Designing a nanobody against a Bacteroidales tetratricopeptide repeat protein

The surface that this binder covers is a patch of helices and connecting loops on a tetratricopeptide repeat protein from Bacteroidales, shown here as what may be a single domain. It is a mixture of greasy side chains, polar groups and acids. The binder is a 121-residue nanobody with three variable loops, CDR1, CDR2 and CDR3, and its residues are numbered sequentially, not by an antibody scheme.

Target sequence: METIRQLINDNKTDEALRLLNEYIKKNASDDEAFYLRGNVYRKMGDIRQALNNYLTAMELNPDSPAQTAYNAQIKILDFYNKDMFNH

Starting nanobody: QVQLVESGGGLVQAGGSLRLSCTASGYTLGGNSQAWYRQAPGKERELVAAILLSGSIVYADSVKGRFTISRDNTKNTVSLQMDSLKPEDTAVYYCNAQQLLSRPFGLQPFWGQGTQVTVSS

In silico complex, binder last:
């Protein structure tokens, strides 16, 4: 994981993604791995895959920082604000 | 309003089996995500198994091949079949369900009271 974080920090997103994909095959319950893969997809501009990965991270860990990251992306996408419809 | 009630815990000898059940009220399990977590004394709570929103099922490595998570939407029940139990599986097991929120967007967790599983050697 530390090597993957360093690759993300260095903007080596293709290599980071490939390592994350292999890691997740072996560690499918690791919420941080999905959070990091969401961050990689976000840097690559693939917002749909970023959101899918953040959602998985939240499902695996309710305390994941992915919830904040998800909300930030939704705001950017100018998604309809559900505040108007109160739940 | 949302209530999750676990049952099926108890004392069992190593190599034995238990089936945990979690029945929801005020909340429909189908189309949502659920999980089983466990916490042993002095340890952090850990994921055991989950049914994701996609329908995919995930297991912790320590239980893979021994535990099976399933959901019965007609009974609004999620279950955990635990086979080949080991003393290391001794913990309080918690049912978790998550509700989609719209402000802010996210998943709101709901937890059951927990059920004790004790595996003797």
């Amino acid at each position: 994981m530390e090597t993957i974080r360093q690759l993300i920090n260095d903007n080596k997103t293709d290599e980071a993604l490939r390592l994350l994909n292999e890691y997740i095959k072996k560690n499918a319950s690791d919420d941080e791995a999905f959070y990091l893969r969401g961050n990689v997809y976000r840097k690559m501009g693939d917002i749909r895959q970023a959101l899918n990965n953040y959602l998985t991270a939240m499902e695996l860990n309710p305390d994941s920082p992915a919830q904040t990251a998800y909300n930030a992306q939704i705001k950017i996408l100018d998604f309809y604000n559900k505040d108007m419809f109160n739940h | 309003q949302v209530q999750l009630v676990e049952s099926g815990g108890g004392l069992v000898q190593a190599g034995g089996s238990l089936r945990l059940s979690c029945t929801a009220s005020g909340y429909t399990l189908g189309g949502n995500s659920q999980a089983w977590y466990r916490q042993a004394p002095g340890k952090e709570r850990e994921l055991v198994a989950a049914i994701l929103l996609s329908g995919s099922i995930v297991y912790a490595d320590s239980v893979k091949g021994r535990f099976t998570i399933s959901r019965d939407n007609t009974k609004n029940t999620v279950s955990l079949q635990m086979d080949s139990l080991k003393p290391e599986d001794t913990a309080v097991y918690y049912c978790n369900a998550q509700q989609l929120l719209s402000r802010p967007f996210g998943l709101q967790p709901f937890w059951g009271q927990g059920t004790q599983v004790t595996v003797s050697s």

The helical part of the patch includes target L55, M58, E59, L60, Q67, Y70, N71, I74 and D78, while the loops supply S29, P62 and D63. Every structure and binding effect described here is computed, and none is measured. Each variant is built on the running best and compared with it. At first that is the starting nanobody, which has no reliably modelled position on the target.

The first variant combines V58F in CDR2 with F105Y in CDR3, and in the prediction it looks like a step backward. One substitution adds an aromatic ring and the other a hydroxyl. Neither design docks convincingly, so there are no contacts to explain the loss.

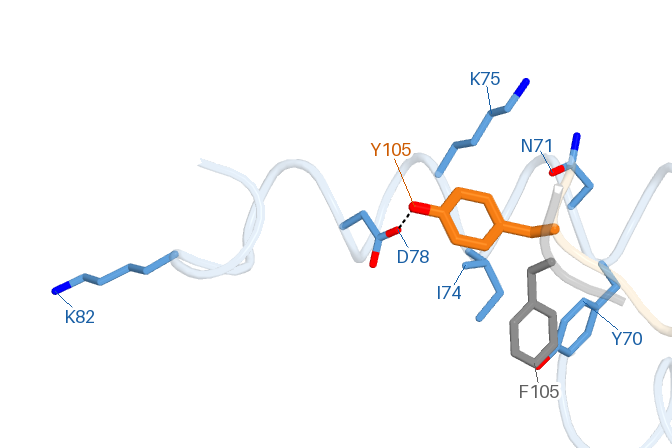
F105Y with target Y70, N71, I74, K75, D78 and K82; in close-ups the old side chain is gray, the new one orange and the target's residues blue. These views use one predicted model apiece and draw its polar contacts as dashes; only those that persist from model to model count as bonds in the text.

Following S102N in CDR3, the nanobody is predicted to bind about as strongly as before. A small polar side chain becomes a slightly larger one, and the placement on the target stays uncertain. The substitution is not kept.

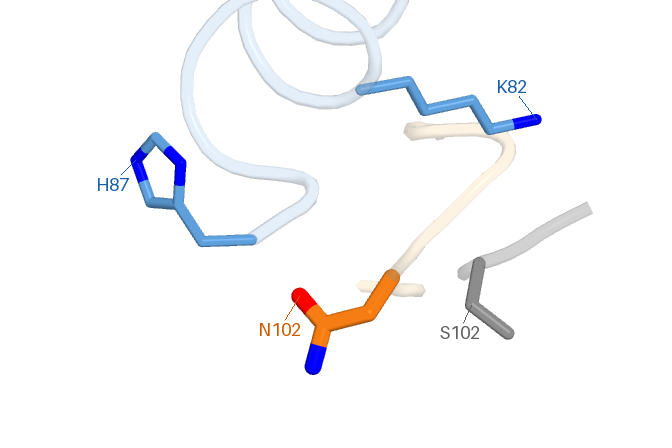
S102N with target K82 and H87.

With L53P and V58Q in CDR2 and F105L in CDR3, predicted binding goes down. Proline restricts the backbone, glutamine makes a greasy position polar, and leucine replaces a flat ring. Without a trustworthy pose, the loss cannot be traced to any one of them.

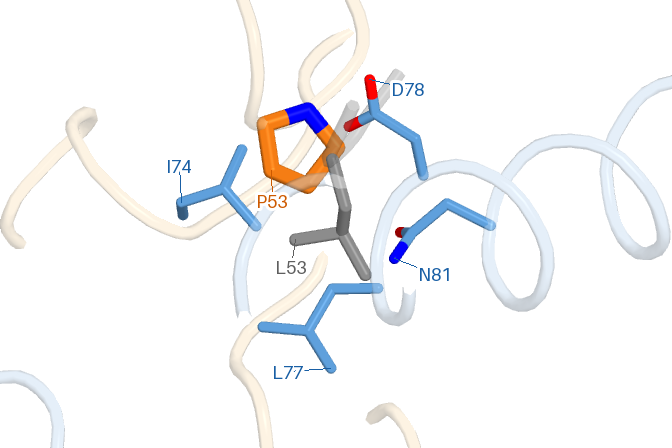
L53P, with the old binder laid onto the new pose, beside target I74, L77, D78 and N81.

After V58I, the nanobody is expected to hold the target about as tightly as the running best. Isoleucine keeps valine's branched, greasy character and adds just one carbon. The docking remains unresolved, and valine stays.

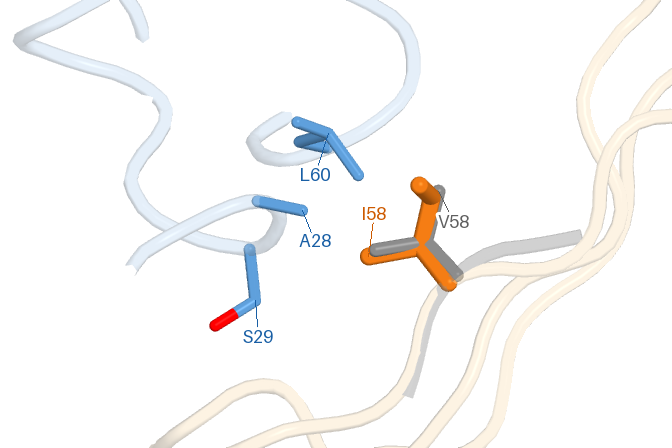
V58I with target A28, S29 and L60.

For L52N in CDR2, the affinity forecast points down. Asparagine is close to leucine in size but polar, so hydrophobic character may matter here, although no dependable contacts are available to confirm it. The starting nanobody is still the running best.

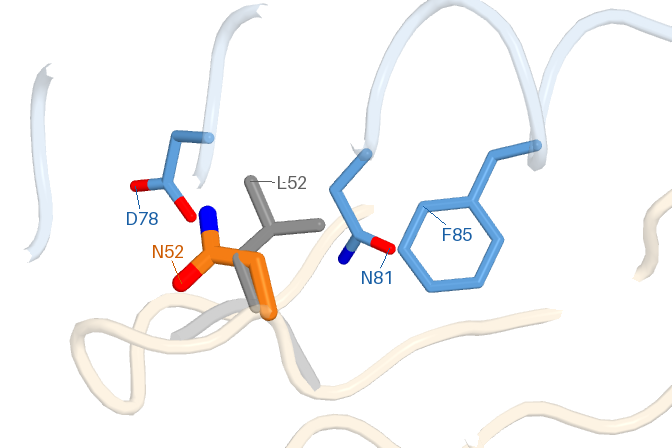
L52N, with the old binder laid onto the new pose, beside target D78, N81 and F85.

The variant pairing Y59L in CDR2 with F105Y looks like an improvement in the prediction, and a credible pose appears. Binder Y105 lies against target Y70, N71 and I74, and its backbone hydrogen bonds to N71. A tyrosine ring plausibly suits this mix of aromatic, polar and aliphatic neighbours. Binder L59 only grazes target S29.

It is tempting to credit the tyrosine, but F105Y was also in the unfavorable first variant, and neither substitution has been tried alone. Both are carried forward in the new running best.

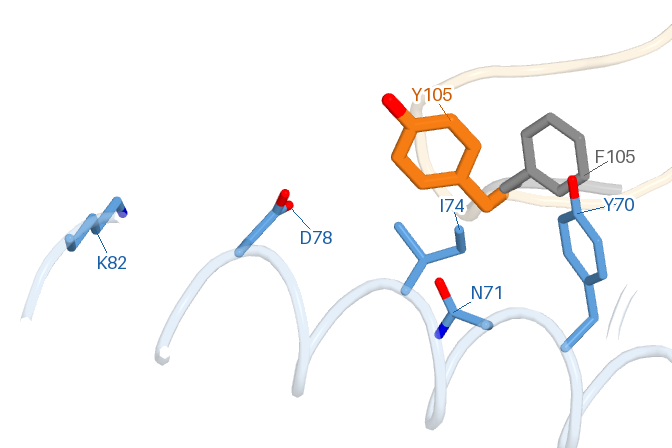
F105Y with target Y70, N71, I74, D78 and K82.

Following L53M in CDR2, the nanobody is predicted to bind more strongly. Leucine rested against target E59 and made a backbone hydrogen bond to it. Methionine keeps both interactions and also reaches target L55, probably because its longer, flexible chain can extend to that greasy side chain. Elsewhere, binder Y105 gains packing against target D78. M53 joins the running best.

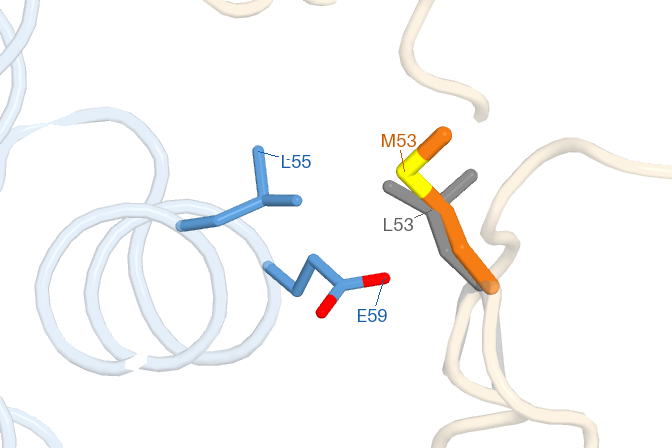
L53M with target L55 and E59.

With S33F in CDR1 and Y105R and L107P in CDR3, computed binding falls sharply, and the pose is no longer reliable. Binder S33 sat against target E59, where a phenyl ring may not fit. Y105 covered target Y70, N71, I74 and D78, hydrogen bonding to N71 through its backbone and also to D78. L107 lay on target L55, M58 and E59, with a backbone hydrogen bond to Q67. Arginine gives up the aromatic ring, and proline constrains the loop and has no backbone NH. Any of these could contribute to the loss.

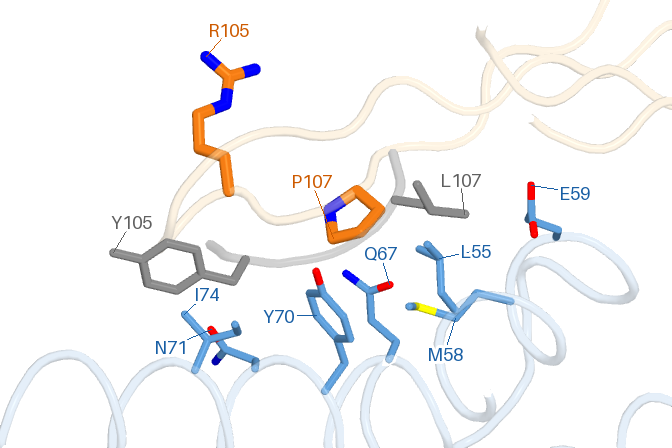
Y105R and L107P, laid onto the earlier design's pose, with target L55, M58, E59, Q67, Y70, N71 and I74.

After G30E in CDR1 and Q108E in CDR3, the nanobody is expected to bind about as tightly as the running best. Neither position touches the target consistently before or after, which may be why the added negative charge matters so little. The pair is not kept.

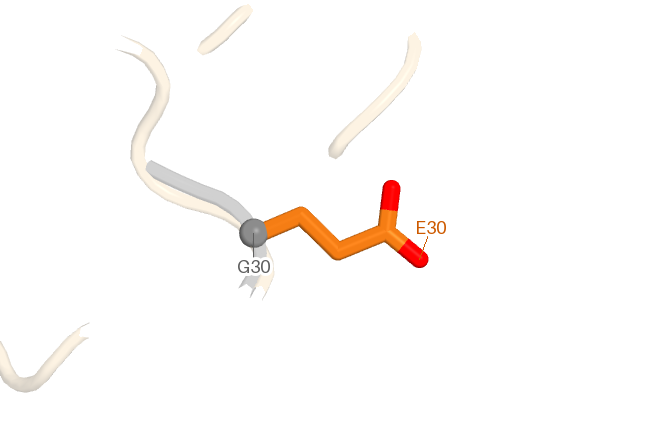
G30E, with no target residue close enough to be drawn.

For N96S, at the base of CDR3, predicted affinity is lower. Asparagine just brushed target P62, and the shorter serine makes no lasting contact. So faint a contact hardly explains the result, and asparagine may also help to support the loop. N96 stays.

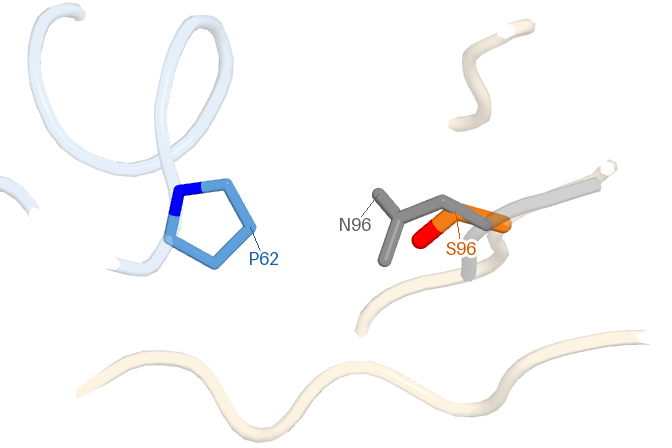
N96S with target P62.

The variant with Y105V, G106L and L107W looks like a long step backward in the prediction, with no credible docking left. Valine cannot match tyrosine's reach from target Y70 to D78. Binder G106 lightly touched target M58, Q67 and Y70, and may leave little room for a side chain. Tryptophan could likewise crowd the place that L107 fills over target L55, M58 and E59. These explanations cannot be separated.

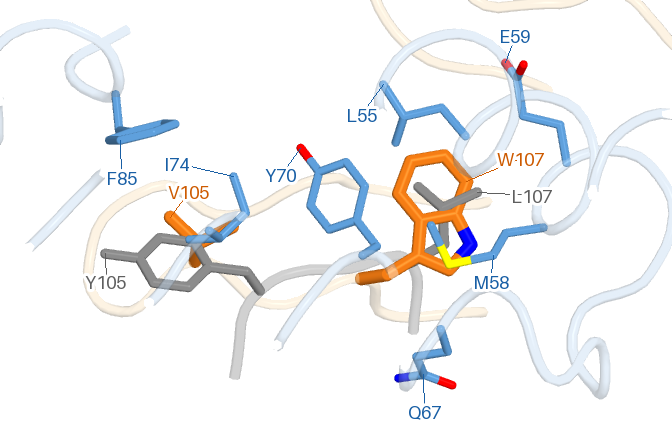
Y105V and L107W with target L55, M58, E59, Q67, Y70, I74 and F85.

Following L100R in CDR3, the nanobody is predicted to bind as strongly as before. Leucine packed against target Y70, whereas arginine only skims Y70 and L55, and binder Y105 loses its packing on target D78. The contacts look thinner, so they do not explain the unchanged outcome. The running best keeps leucine.

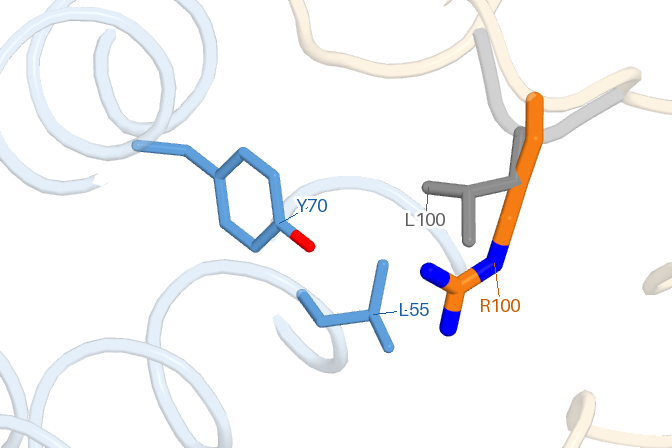
L100R with target L55 and Y70.

With L52T, modelled binding drops steeply, and the pose becomes uncertain. Binder L52 lay against target E59. Although glutamate ends in a charge, its stem offers a nonpolar surface, which the shorter, more polar threonine probably covers poorly. Together with L52N, this suggests that the position needs a hydrophobic side chain with leucine's reach.

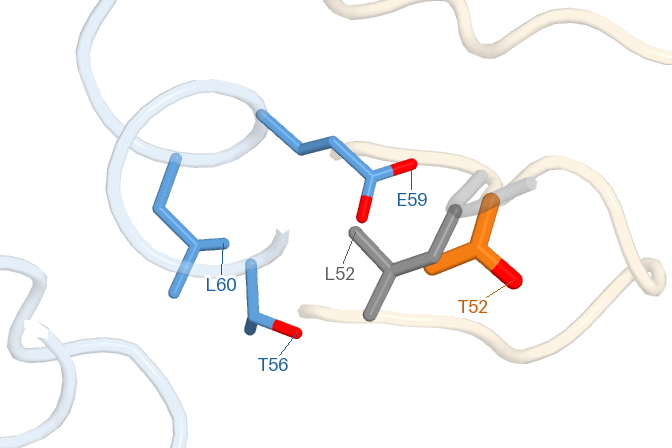
L52T, laid onto the earlier design's pose, with target T56, E59 and L60.

After Q99R and Q108E in CDR3, the nanobody is expected to hold the target about as well as the running best. Neither the glutamines nor their charged replacements make persistent contact with the target, so even a loop central to the interface seems to have tolerant positions. Neither substitution is adopted.

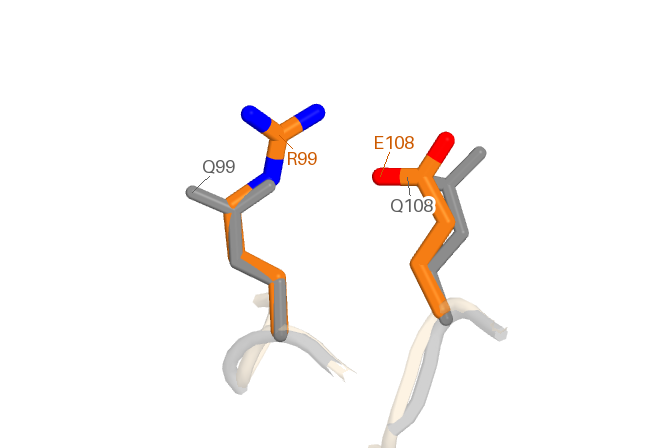
Q99R and Q108E, with no target residue close enough to be drawn.

For Q98D in CDR3, the affinity forecast is far lower, and the model can no longer place the binder with confidence. Binder Q98 hydrogen bonded to the backbone of target M58 and E59 and packed against P62. Glutamine's amide can donate hydrogen bonds to backbone carbonyls like those exposed at the end of a helix. Aspartate is shorter, cannot ordinarily donate, and brings negative charge toward target E59, all plausible reasons for the loss.

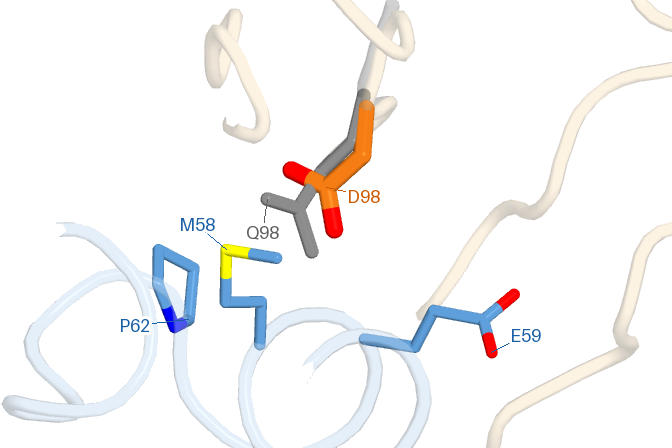
Q98D, laid onto the earlier design's pose, with target M58, E59 and P62.

The variant combining V58Y, Q98M and L100H looks like a major setback in the prediction, and it has no dependable pose. Binder V58 fitted against target S29 and L60, where tyrosine may be too bulky. Methionine has roughly the length of Q98 but lacks the amide for bonding to the target backbone. Histidine replaces the leucine that rested on target Y70. The result agrees with a need for Q98 without isolating it.

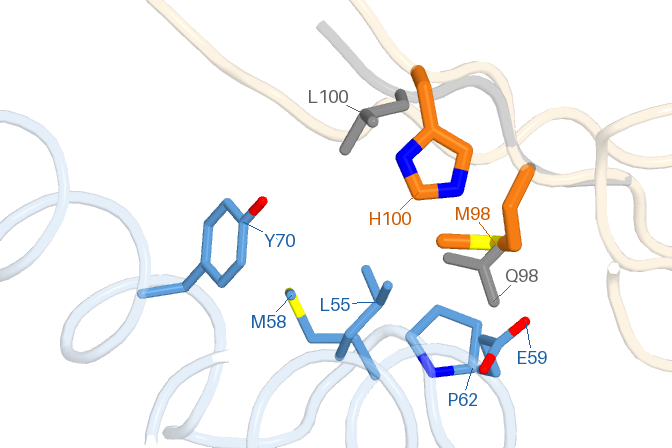
Q98M and L100H, laid onto the earlier design's pose, with target L55, M58, E59, P62 and Y70.

Following G30E, L100R and P109A together, the nanobody is predicted to bind more strongly. Binder R100 now hydrogen bonds to target Y70, where leucine only packed. A109 in CDR3 keeps proline's contact with target P62, and E30, like the glycine before it, has no regular partner on the target.

L100R alone made no clear difference, and neither did G30E alongside Q108E. Removing the proline may let the loop settle so that arginine can form its bond, but P109A is not tested alone, so the gain belongs to the combination. All three enter the running best.

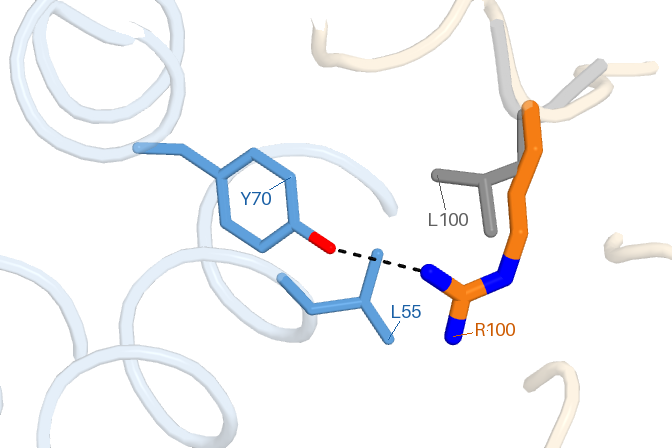
L100R with target L55 and Y70.

With Y105R and L107D, predicted binding goes down a long way, and the docking loses its definition. Aspartate puts a negative charge where leucine covered target L55, M58 and E59, a greasy and acidic setting that should suit it badly. Arginine could in principle pair with target D78, but it sacrifices the ring that lay along Y70, N71 and I74. Either substitution or both may be responsible.

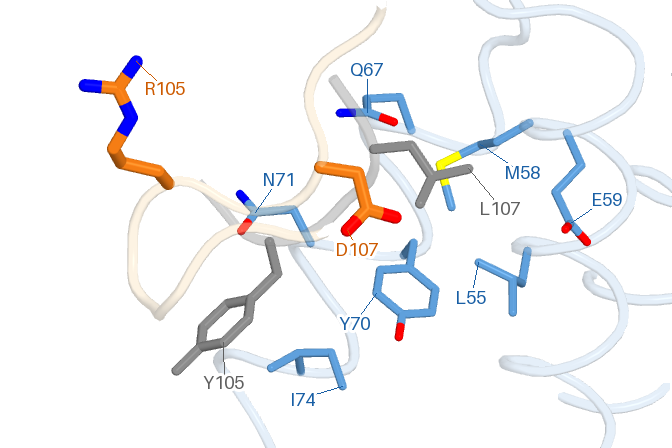
L107D and Y105R, laid onto the earlier design's pose, with target L55, M58, E59, Q67, Y70, N71 and I74.

After L52F, R100D and Y105W, the nanobody is expected to bind far less tightly, and no convincing pose survives. Phenylalanine is bulkier than the leucine that fitted against target E59. Aspartate probably cannot reproduce arginine's long reach to target Y70. Tryptophan remains aromatic but changes the ring's shape and lacks the hydroxyl that likely bonded to target D78. The blame cannot be divided among them, and none is kept.

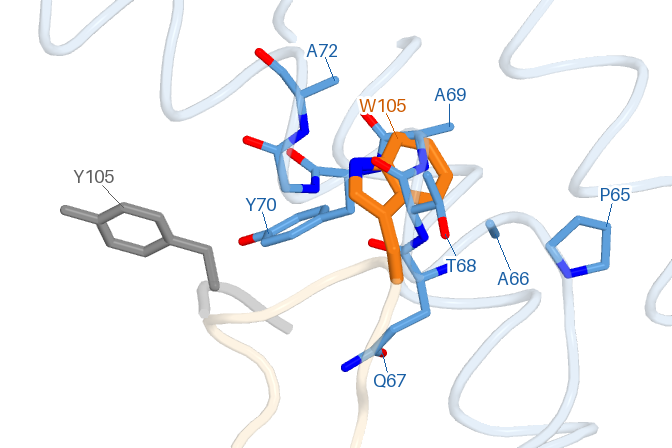
Y105W, laid onto the earlier design's pose, with target P65, A66, Q67, T68, A69, Y70, N71 and A72.

The best design overall carries G30E, L53M, Y59L, L100R, F105Y and P109A. It is predicted to bind far better than the starting nanobody, although confidence in its modelled interface is only moderate.

Final nanobody: QVQLVESGGGLVQAGGSLRLSCTASGYTLEGNSQAWYRQAPGKERELVAAILMSGSIVLADSVKGRFTISRDNTKNTVSLQMDSLKPEDTAVYYCNAQQRLSRPYGLQAFWGQGTQVTVSS

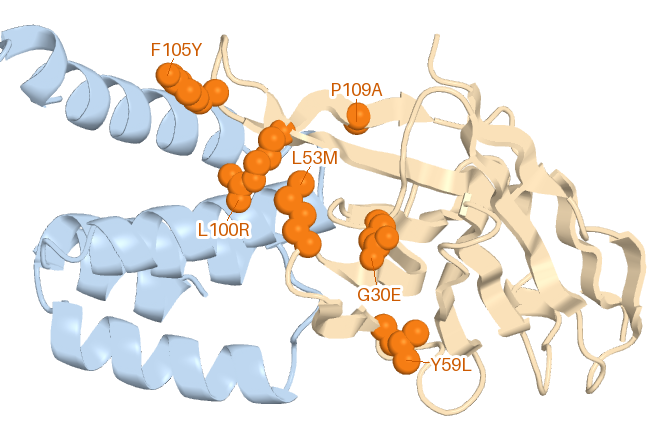
The whole final complex, with the target pale blue, the binder pale orange and the side chains that differ from the start as orange spheres.

The predictions favor a binder that surrounds target L55, M58 and E59 with hydrophobic side chains of moderate size and hydrogen bonds to the backbone there. The clearest evidence comes from single substitutions, which favor binder L52 over threonine or asparagine, M53 over leucine, Q98 over aspartate and N96 over serine. Binder Y105 along the target helix from Y70 to D78, and L107 over L55, M58 and E59, also appear central, though they were only changed in combinations. R100 is favored in the company of E30 and A109, and Y105 arrived together with L59.

The modelled interface also uses small or branched side chains at binder S33, against target E59, and V58, against S29 and L60. In the framework, Y37 hydrogen bonds to the backbone of target L60, L47 packs against that same residue, R45 forms a salt bridge with target D63, and W111 joins A109 against target P62. No variant tests those framework residues.

The predictions argue against shorter polar side chains at binder position 52 and an acid at 98. More tentatively, they discourage bulky side chains at 33, 52, 58 and 106, an acid at 100, and replacing Y105 or L107. Binder positions 30, 99 and 108, which make no steady contact with the target, appear to be the most tolerant of added charge.